Target, an acyl-CoA dehydrogenase family protein from Paraburkholderia (possibly one domain of it): MTHEVDRMLDEIRKLAPSIRTRAAEIEAARRMPSDLVETLKAIGIYRMFVPRSHGGMELDLPKGLRVIVELAKIDGSLGWTAMIASGSALIASLLNIRTYDQVYEGGPDVILAGSS

Starting design, a 93-residue minibinder: DYFGSHKDIAIVEYALYNFLMEAFGKKYKEEIEEAFAVFDEFAEKAKELNELLEEGADDEEIRKVYKEAGELFLEFLERILEIMEKKEEEENS

The site was mostly helical. Target residues L61, P62, L65, I68, V69, W80, M83, I84 and L94 offered a hydrophobic surface, while E27, R30, R66 and D75 supplied charges. The binder met it with an N-terminal loop and two helices. All structures and binding outcomes here were computed, not measured. Each trial was compared with the reference, meaning the best design up to that point.

In the first trial, I11G+L74I+L77M gave reason to expect much weaker binding. Binder position 11, in helix 1, only grazed target I91 either way. In helix 2, I74 kept the leucine's contact with target A72 but lost K73, while M77 added target L65 to I68 and V69. The binder also lost its contact from L81 to target P62 and its salt bridge from E85 to target R66. Glycine and beta-branched isoleucine are poorer helix formers than the residues they replaced, which may have mattered, but no mutation was isolated.

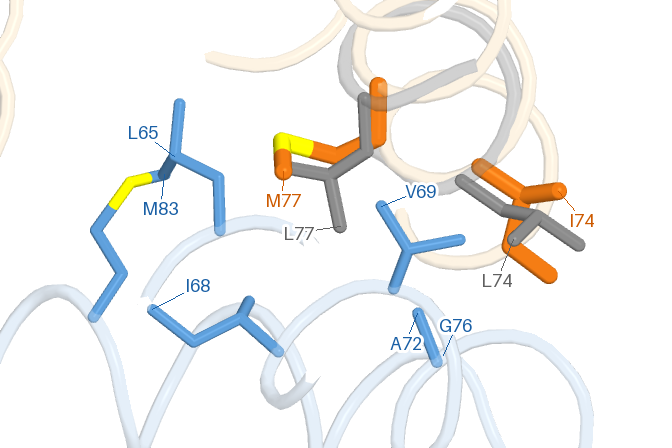
L74I and L77M near target L65, I68, V69 and A72, with the old binder laid onto the new pose, old side chains gray, new ones orange and target residues blue. These views use one predicted model apiece and draw its polar contacts as dashes; the text counts only contacts that most of the models share.

Versus the reference, still the starting design, I9A+M84A was predicted to bind better. In helix 1, A9 still met target W80 but no longer reached I84. In helix 2, the methionine had spanned target L61, P62 and L65, whereas A84 touched only P62. Meanwhile binder F3 gained a contact with target G76 and a backbone hydrogen bond to W80. Trimming a side chain may have let the binder settle more comfortably. Both mutations were carried forward.

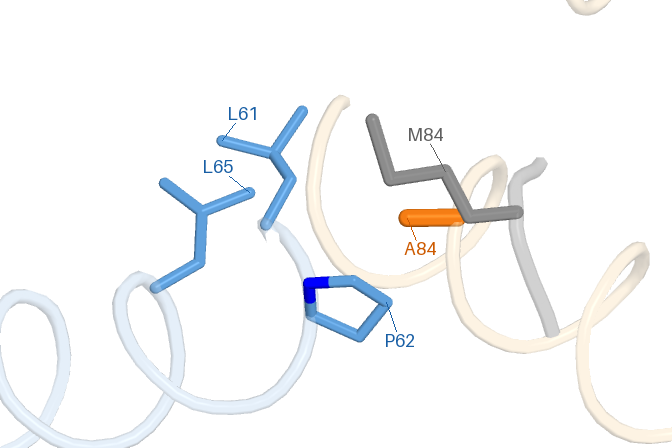
M84A beside target L61, P62 and L65.

The predicted effect of D59E on binding was essentially nil. This helix 2 position made no lasting contact with the target as either acid. The binder's F3 hydrogen bond and E85 salt bridge both disappeared, which suggested that neither was decisive. The reference stayed.

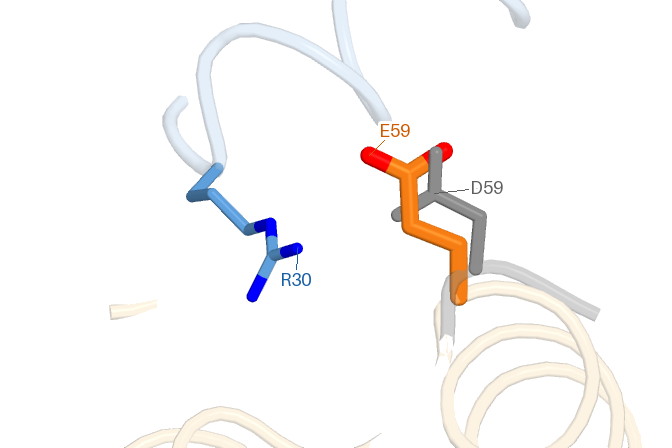
D59E with target R30.

There was reason to expect that F19V+L81Y would weaken binding greatly. Binder F19, in helix 1, had reached both target L61 and L94, but the shorter valine reached only L94. Y81, in helix 2, kept the leucine's partners, target P62, L65 and R66, although the binder's E85 salt bridge was lost. Too little hydrophobic bulk at 19, an awkward polar ring at 81, or both could have been responsible. The pair was dropped.

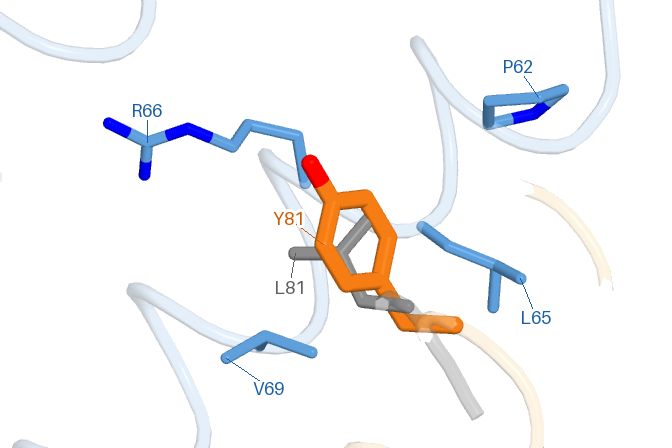
L81Y among target P62, L65, R66 and V69.

Compared with the reference, D8L+F39L+E88Q was modelled as a weaker binder and was not kept. Two positions gained from their previously glancing contacts: binder L8 lay against target I84 and L112, and Q88 hydrogen-bonded to target D60. However, replacing the ring at binder 39 with leucine removed its contact with target W80, and the E85 salt bridge went too. Losing cover on the large indole of W80 was a plausible cost, though untested alone.

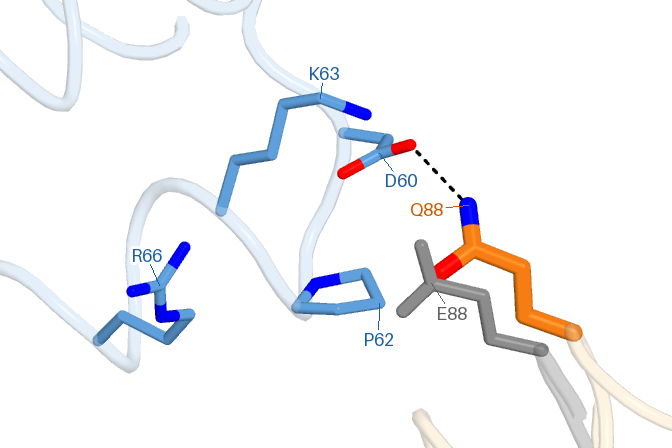
E88Q near target D60, P62, K63 and R66.

The computed effect of D1N+Y2F+Y66K was favorable. Binder residue 1 kept its backbone hydrogen bond with target R30. F2 stayed against target E27 and R30, giving up the tyrosine's hydrogen bond to the E27 backbone. In helix 2, Y66 had hydrogen-bonded to target D75 and S77, whereas K66 formed a salt bridge with D75 and still lay along E27. A positive charge between two acids made chemical sense, but the credit belonged to the set. All three entered the reference.

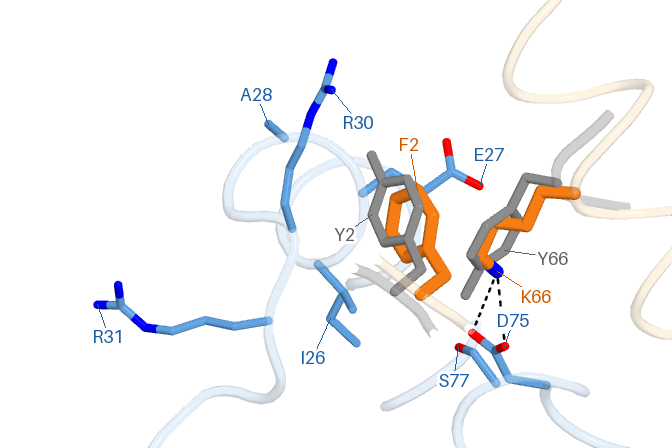
Y2F and Y66K near target E27, R30, D75 and S77.

A15V+L77W gave grounds to expect far weaker binding. Binder A15 had only brushed target I91 and L94, while L77 had rested against I68 and V69. The variant could not be placed reliably on the target, so it had no new contacts to interpret. Tryptophan may have been too large for the leucine's space, and valine may have strained helix 1. Neither was retained.

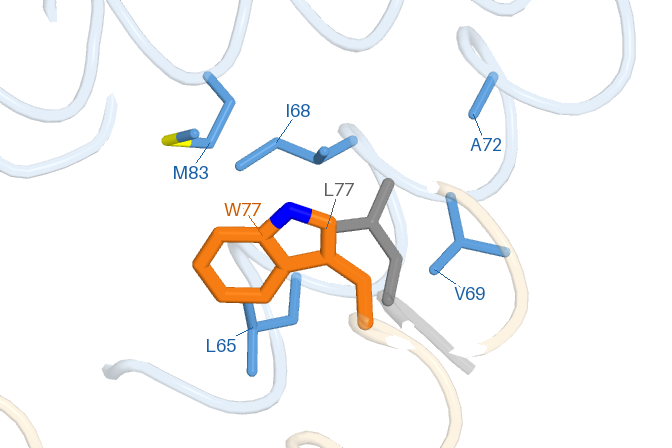
L77W with target L65, I68, V69, A72 and M83.

Against the reference, A9M+L74E+L77R was predicted to bind far worse, again without a trustworthy bound arrangement. In the reference, binder A9 met target W80, L74 met A72 and K73, and L77 met I68 and V69. Charged groups are costly to bury, so putting them in place of both leucines probably spoiled a largely nonpolar contact face. The part played by M9 was unknown, and the set was discarded.

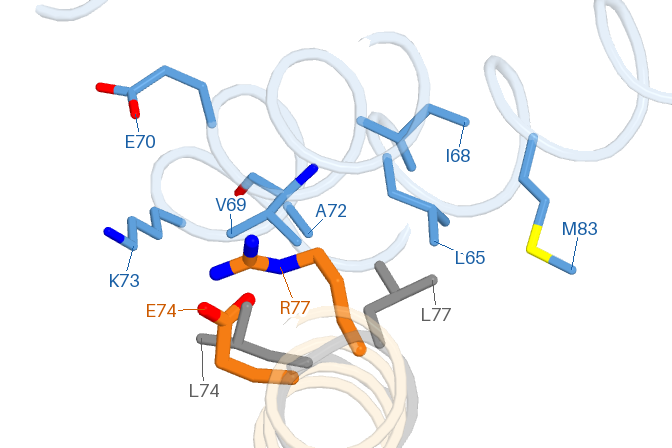
L74E and L77R near target I68, V69, A72 and K73, with the variant laid onto the earlier design's pose.

For K87H, the predicted effect on binding was negligible. Neither lysine nor histidine at this late helix 2 position engaged the target consistently, which fitted the indifference to charge and shape. The reference kept K87.

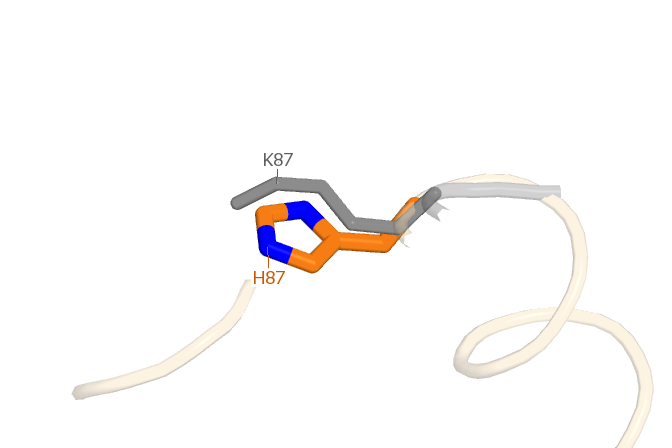
K87H, with no target residue close enough to be drawn.

There was reason to expect much weaker binding from F2R+G70A. Binder F2 had lain against target E27 and R30, but R2 left both and only skimmed W80. A70, in helix 2, made light contact with target G76 and S77, where glycine had grazed just G76. Binder L53 lost target R30, and K66 lost both E27 and its D75 salt bridge. New contacts from binder V12 to target I91 and from E88 to R66 did not compensate. Losing the ring or crowding position 70 could each have disturbed this region, and both mutations were left behind.

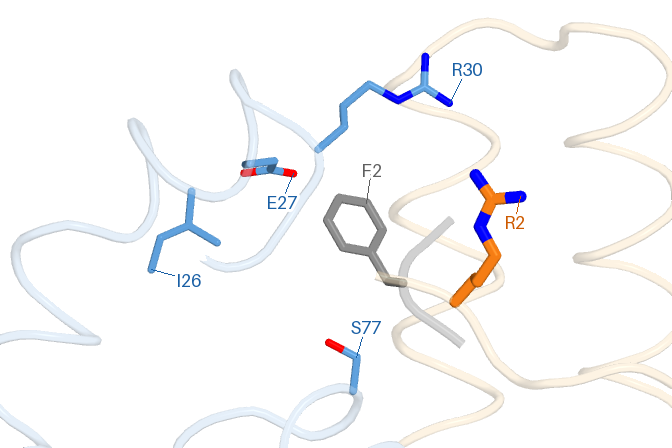
F2R near target I26, E27, R30 and S77.

Relative to the reference, L77I+E85D was computed to bind worse. Binder I77 added target L65 to the leucine's partners, and D85 formed a salt bridge with target R66, which E85 now barely reached. Binder F73 and E78 gained contacts too, while R63 lost its salt bridge to target E27. These mostly added contacts did not explain the decline well, although both new residues favor helices less than the old ones. The reference was unchanged.

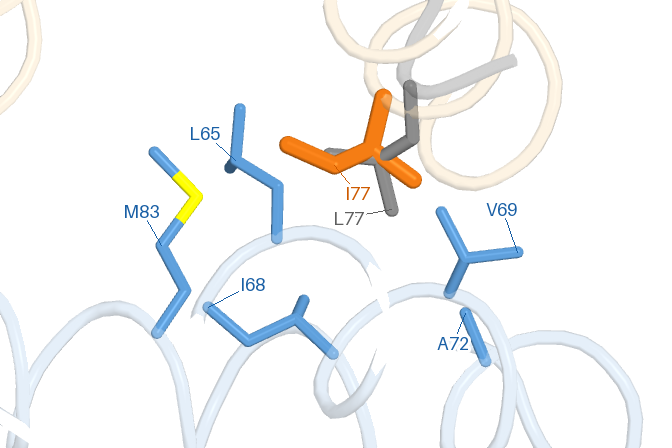
L77I facing target L65, I68, V69, A72 and M83.

The modelled effect of D8E+A9H+A84K was strongly unfavorable. Binder E8 brushed target W80 and G114, where the aspartate had made no regular contact. H9 still met target W80 and K84 still met P62, but binder I80 lost target L65. The contact changes were modest for such a drop. One possibility was that polar side chains at 9 and 84 sat poorly against those nonpolar partners. None was carried forward.

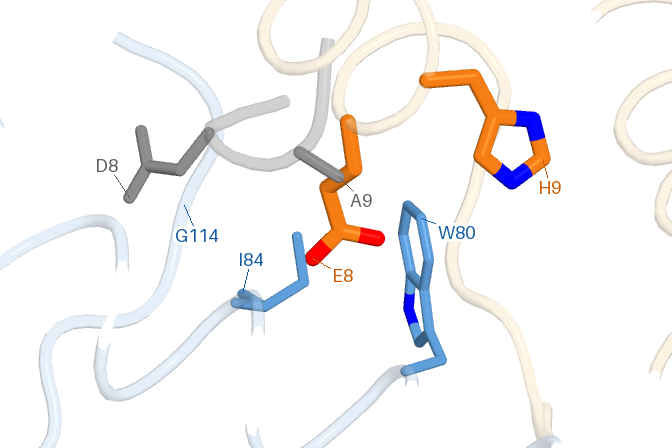
D8E and A9H near target W80, I84 and G114, with the old binder laid onto the new pose.

E78Q gave reason to expect neither stronger nor weaker binding. Both side chains sat at the margin of the interface, just grazing target V69 and K73, so the charge at binder 78 seemed to matter little. Binder K66 gained a salt bridge to target E27 without a clear benefit, and the reference stood.

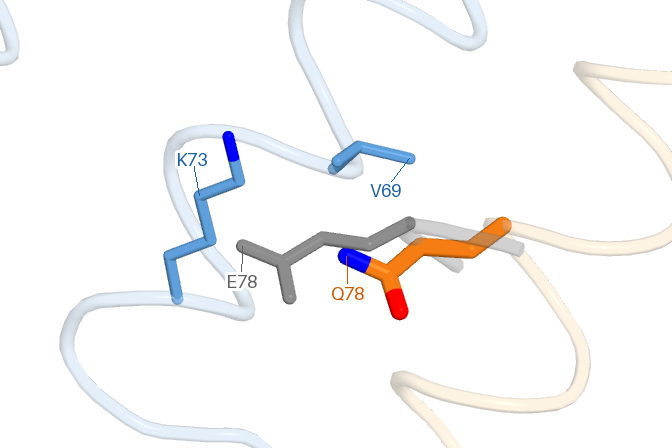
E78Q beside target V69 and K73.

Versus the reference, F39Y+F73L was predicted to bind about equally well. Binder Y39 preserved an aromatic contact with target W80. L73, in helix 2, also held W80 but gave up the phenylalanine's contacts with G79 and M83. Keeping W80 covered may have been enough, unless the mutations offset each other. The reference retained both phenylalanines.

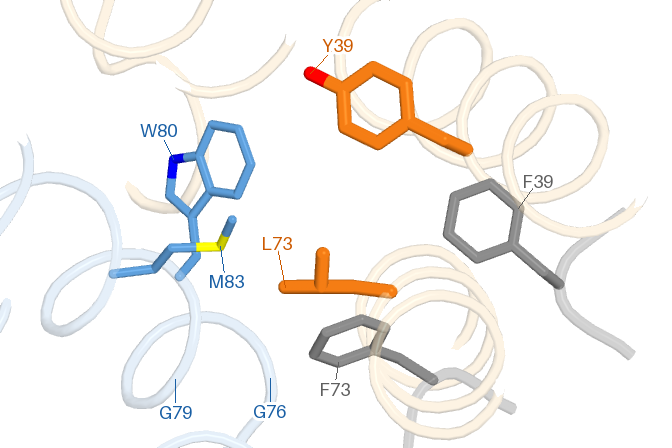
F39Y and F73L around target G76, G79, W80 and M83.

The predicted effect of K66E+E85D was unfavorable. Binder E66 lost the salt bridge to target D75 and put a negative charge next to E27, which probably repelled it. Binder F2 also came away from target E27 and R30, and R63 lost its bridge to E27. Binder D85 and E88 both paired with target R66, but that was not enough for the variant to be kept. Since E85D had appeared in another weaker variant, the charge reversal could not take all the blame.

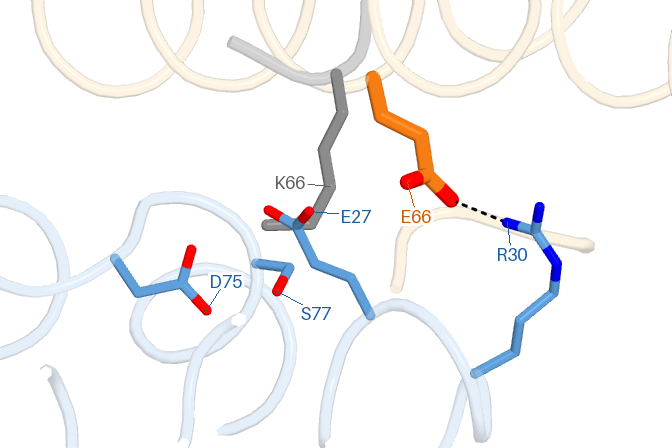
K66E near target E27, R30, D75 and S77.

There was reason to expect that F2N+E78H would weaken binding. Binder N2 lost the ring's contacts with target E27 and R30 and only brushed S77, and K66 no longer lay along E27. H78 made firmer contact with target V69 than the glutamate had. The resemblance to the F2R variant suggested that a flat aromatic face at position 2 helped organize this region, though neither trial isolated it. The reference stayed.

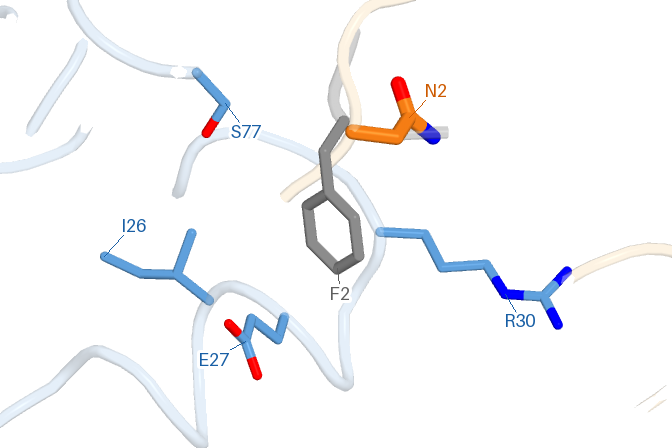
F2N with target I26, E27, R30 and S77.

Compared with the reference, A9I was predicted to bind better, and it was adopted. Both residues contacted target W80, but the restored isoleucine offered the indole more hydrophobic surface. Binder F19 gained target L90, F24 gained L61, and K66 added a salt bridge to E27, while I80 lost L65. This single mutation suggested that the earlier gain from I9A+M84A had come from M84A, although the background had since changed.

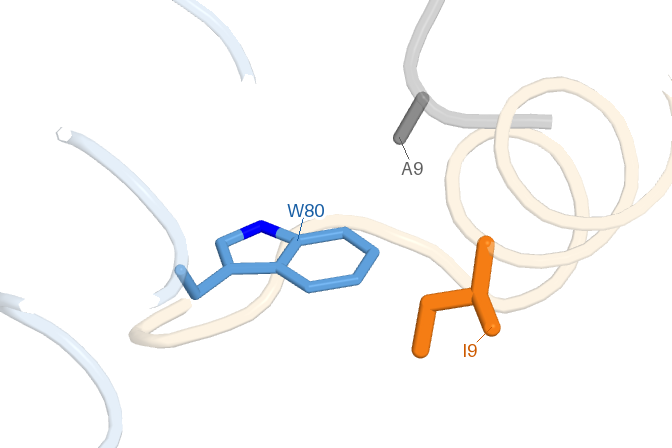
A9I against target W80, with the old binder laid onto the new pose.

The computed effect of D59E+K64R+R79K was about neutral. All three helix 2 swaps preserved charge, and binder positions 64 and 79 stayed out of regular contact with the target. E59 reached target R30 to form a salt bridge that the aspartate had not made, but such a pair may gain little when exposed to water. The reference was retained.

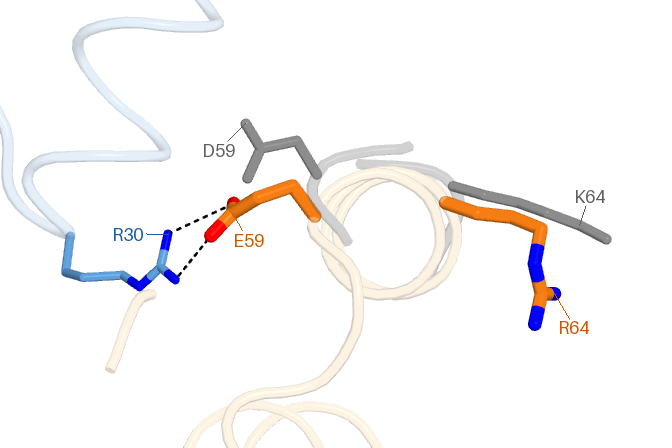
D59E and K64R with target R30.

The best design overall was the one produced by A9I, which amounted to D1N+Y2F+Y66K+M84A on the starting sequence. It was predicted to bind far better than the start, with a confidently modelled interface.

Its sequence: NFFGSHKDIAIVEYALYNFLMEAFGKKYKEEIEEAFAVFDEFAEKAKELNELLEEGADDEEIRKVKKEAGELFLEFLERILEIAEKKEEEENS

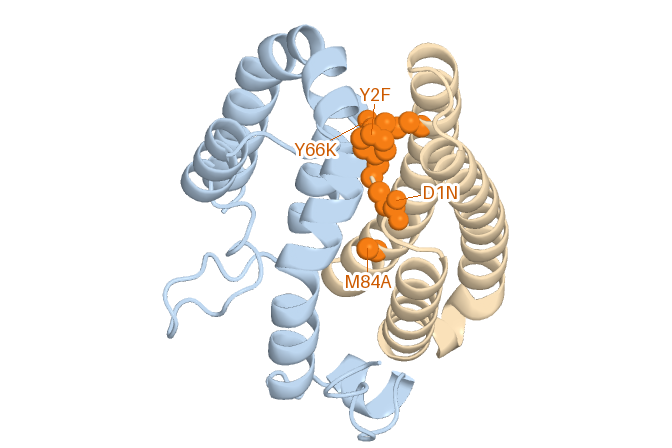
The whole final complex, with the target pale blue, the binder pale orange and side chains that differ from the start shown as orange spheres.

For this target, the predictions favored hydrophobic cover around W80, supplied by binder F3, I9, V12, F39, F42 and F73. Isoleucine beat alanine at 9, and tyrosine at 39 was tolerated together with leucine at 73. Along the rest of the nonpolar face, they favored F19 against target L61, L90 and L94, leucines at binder 74, 77 and 81, and a small residue at 84 beside target P62. At the charged end, they favored an aromatic ring at binder 2 against target E27 and R30, and lysine at 66 between target E27 and D75.

The changes to avoid, by the same predictions, were polar replacements at binder 2, an acid at 66, charges at 74, 77 or 84, and reshaping L77, where every variant did worse. Those lessons all came from combined mutations, so they were less certain than the result at position 9. The swaps tried alone at binder 59, 78 and 87 made little difference, and an extra peripheral salt bridge was no reliable sign of better predicted binding.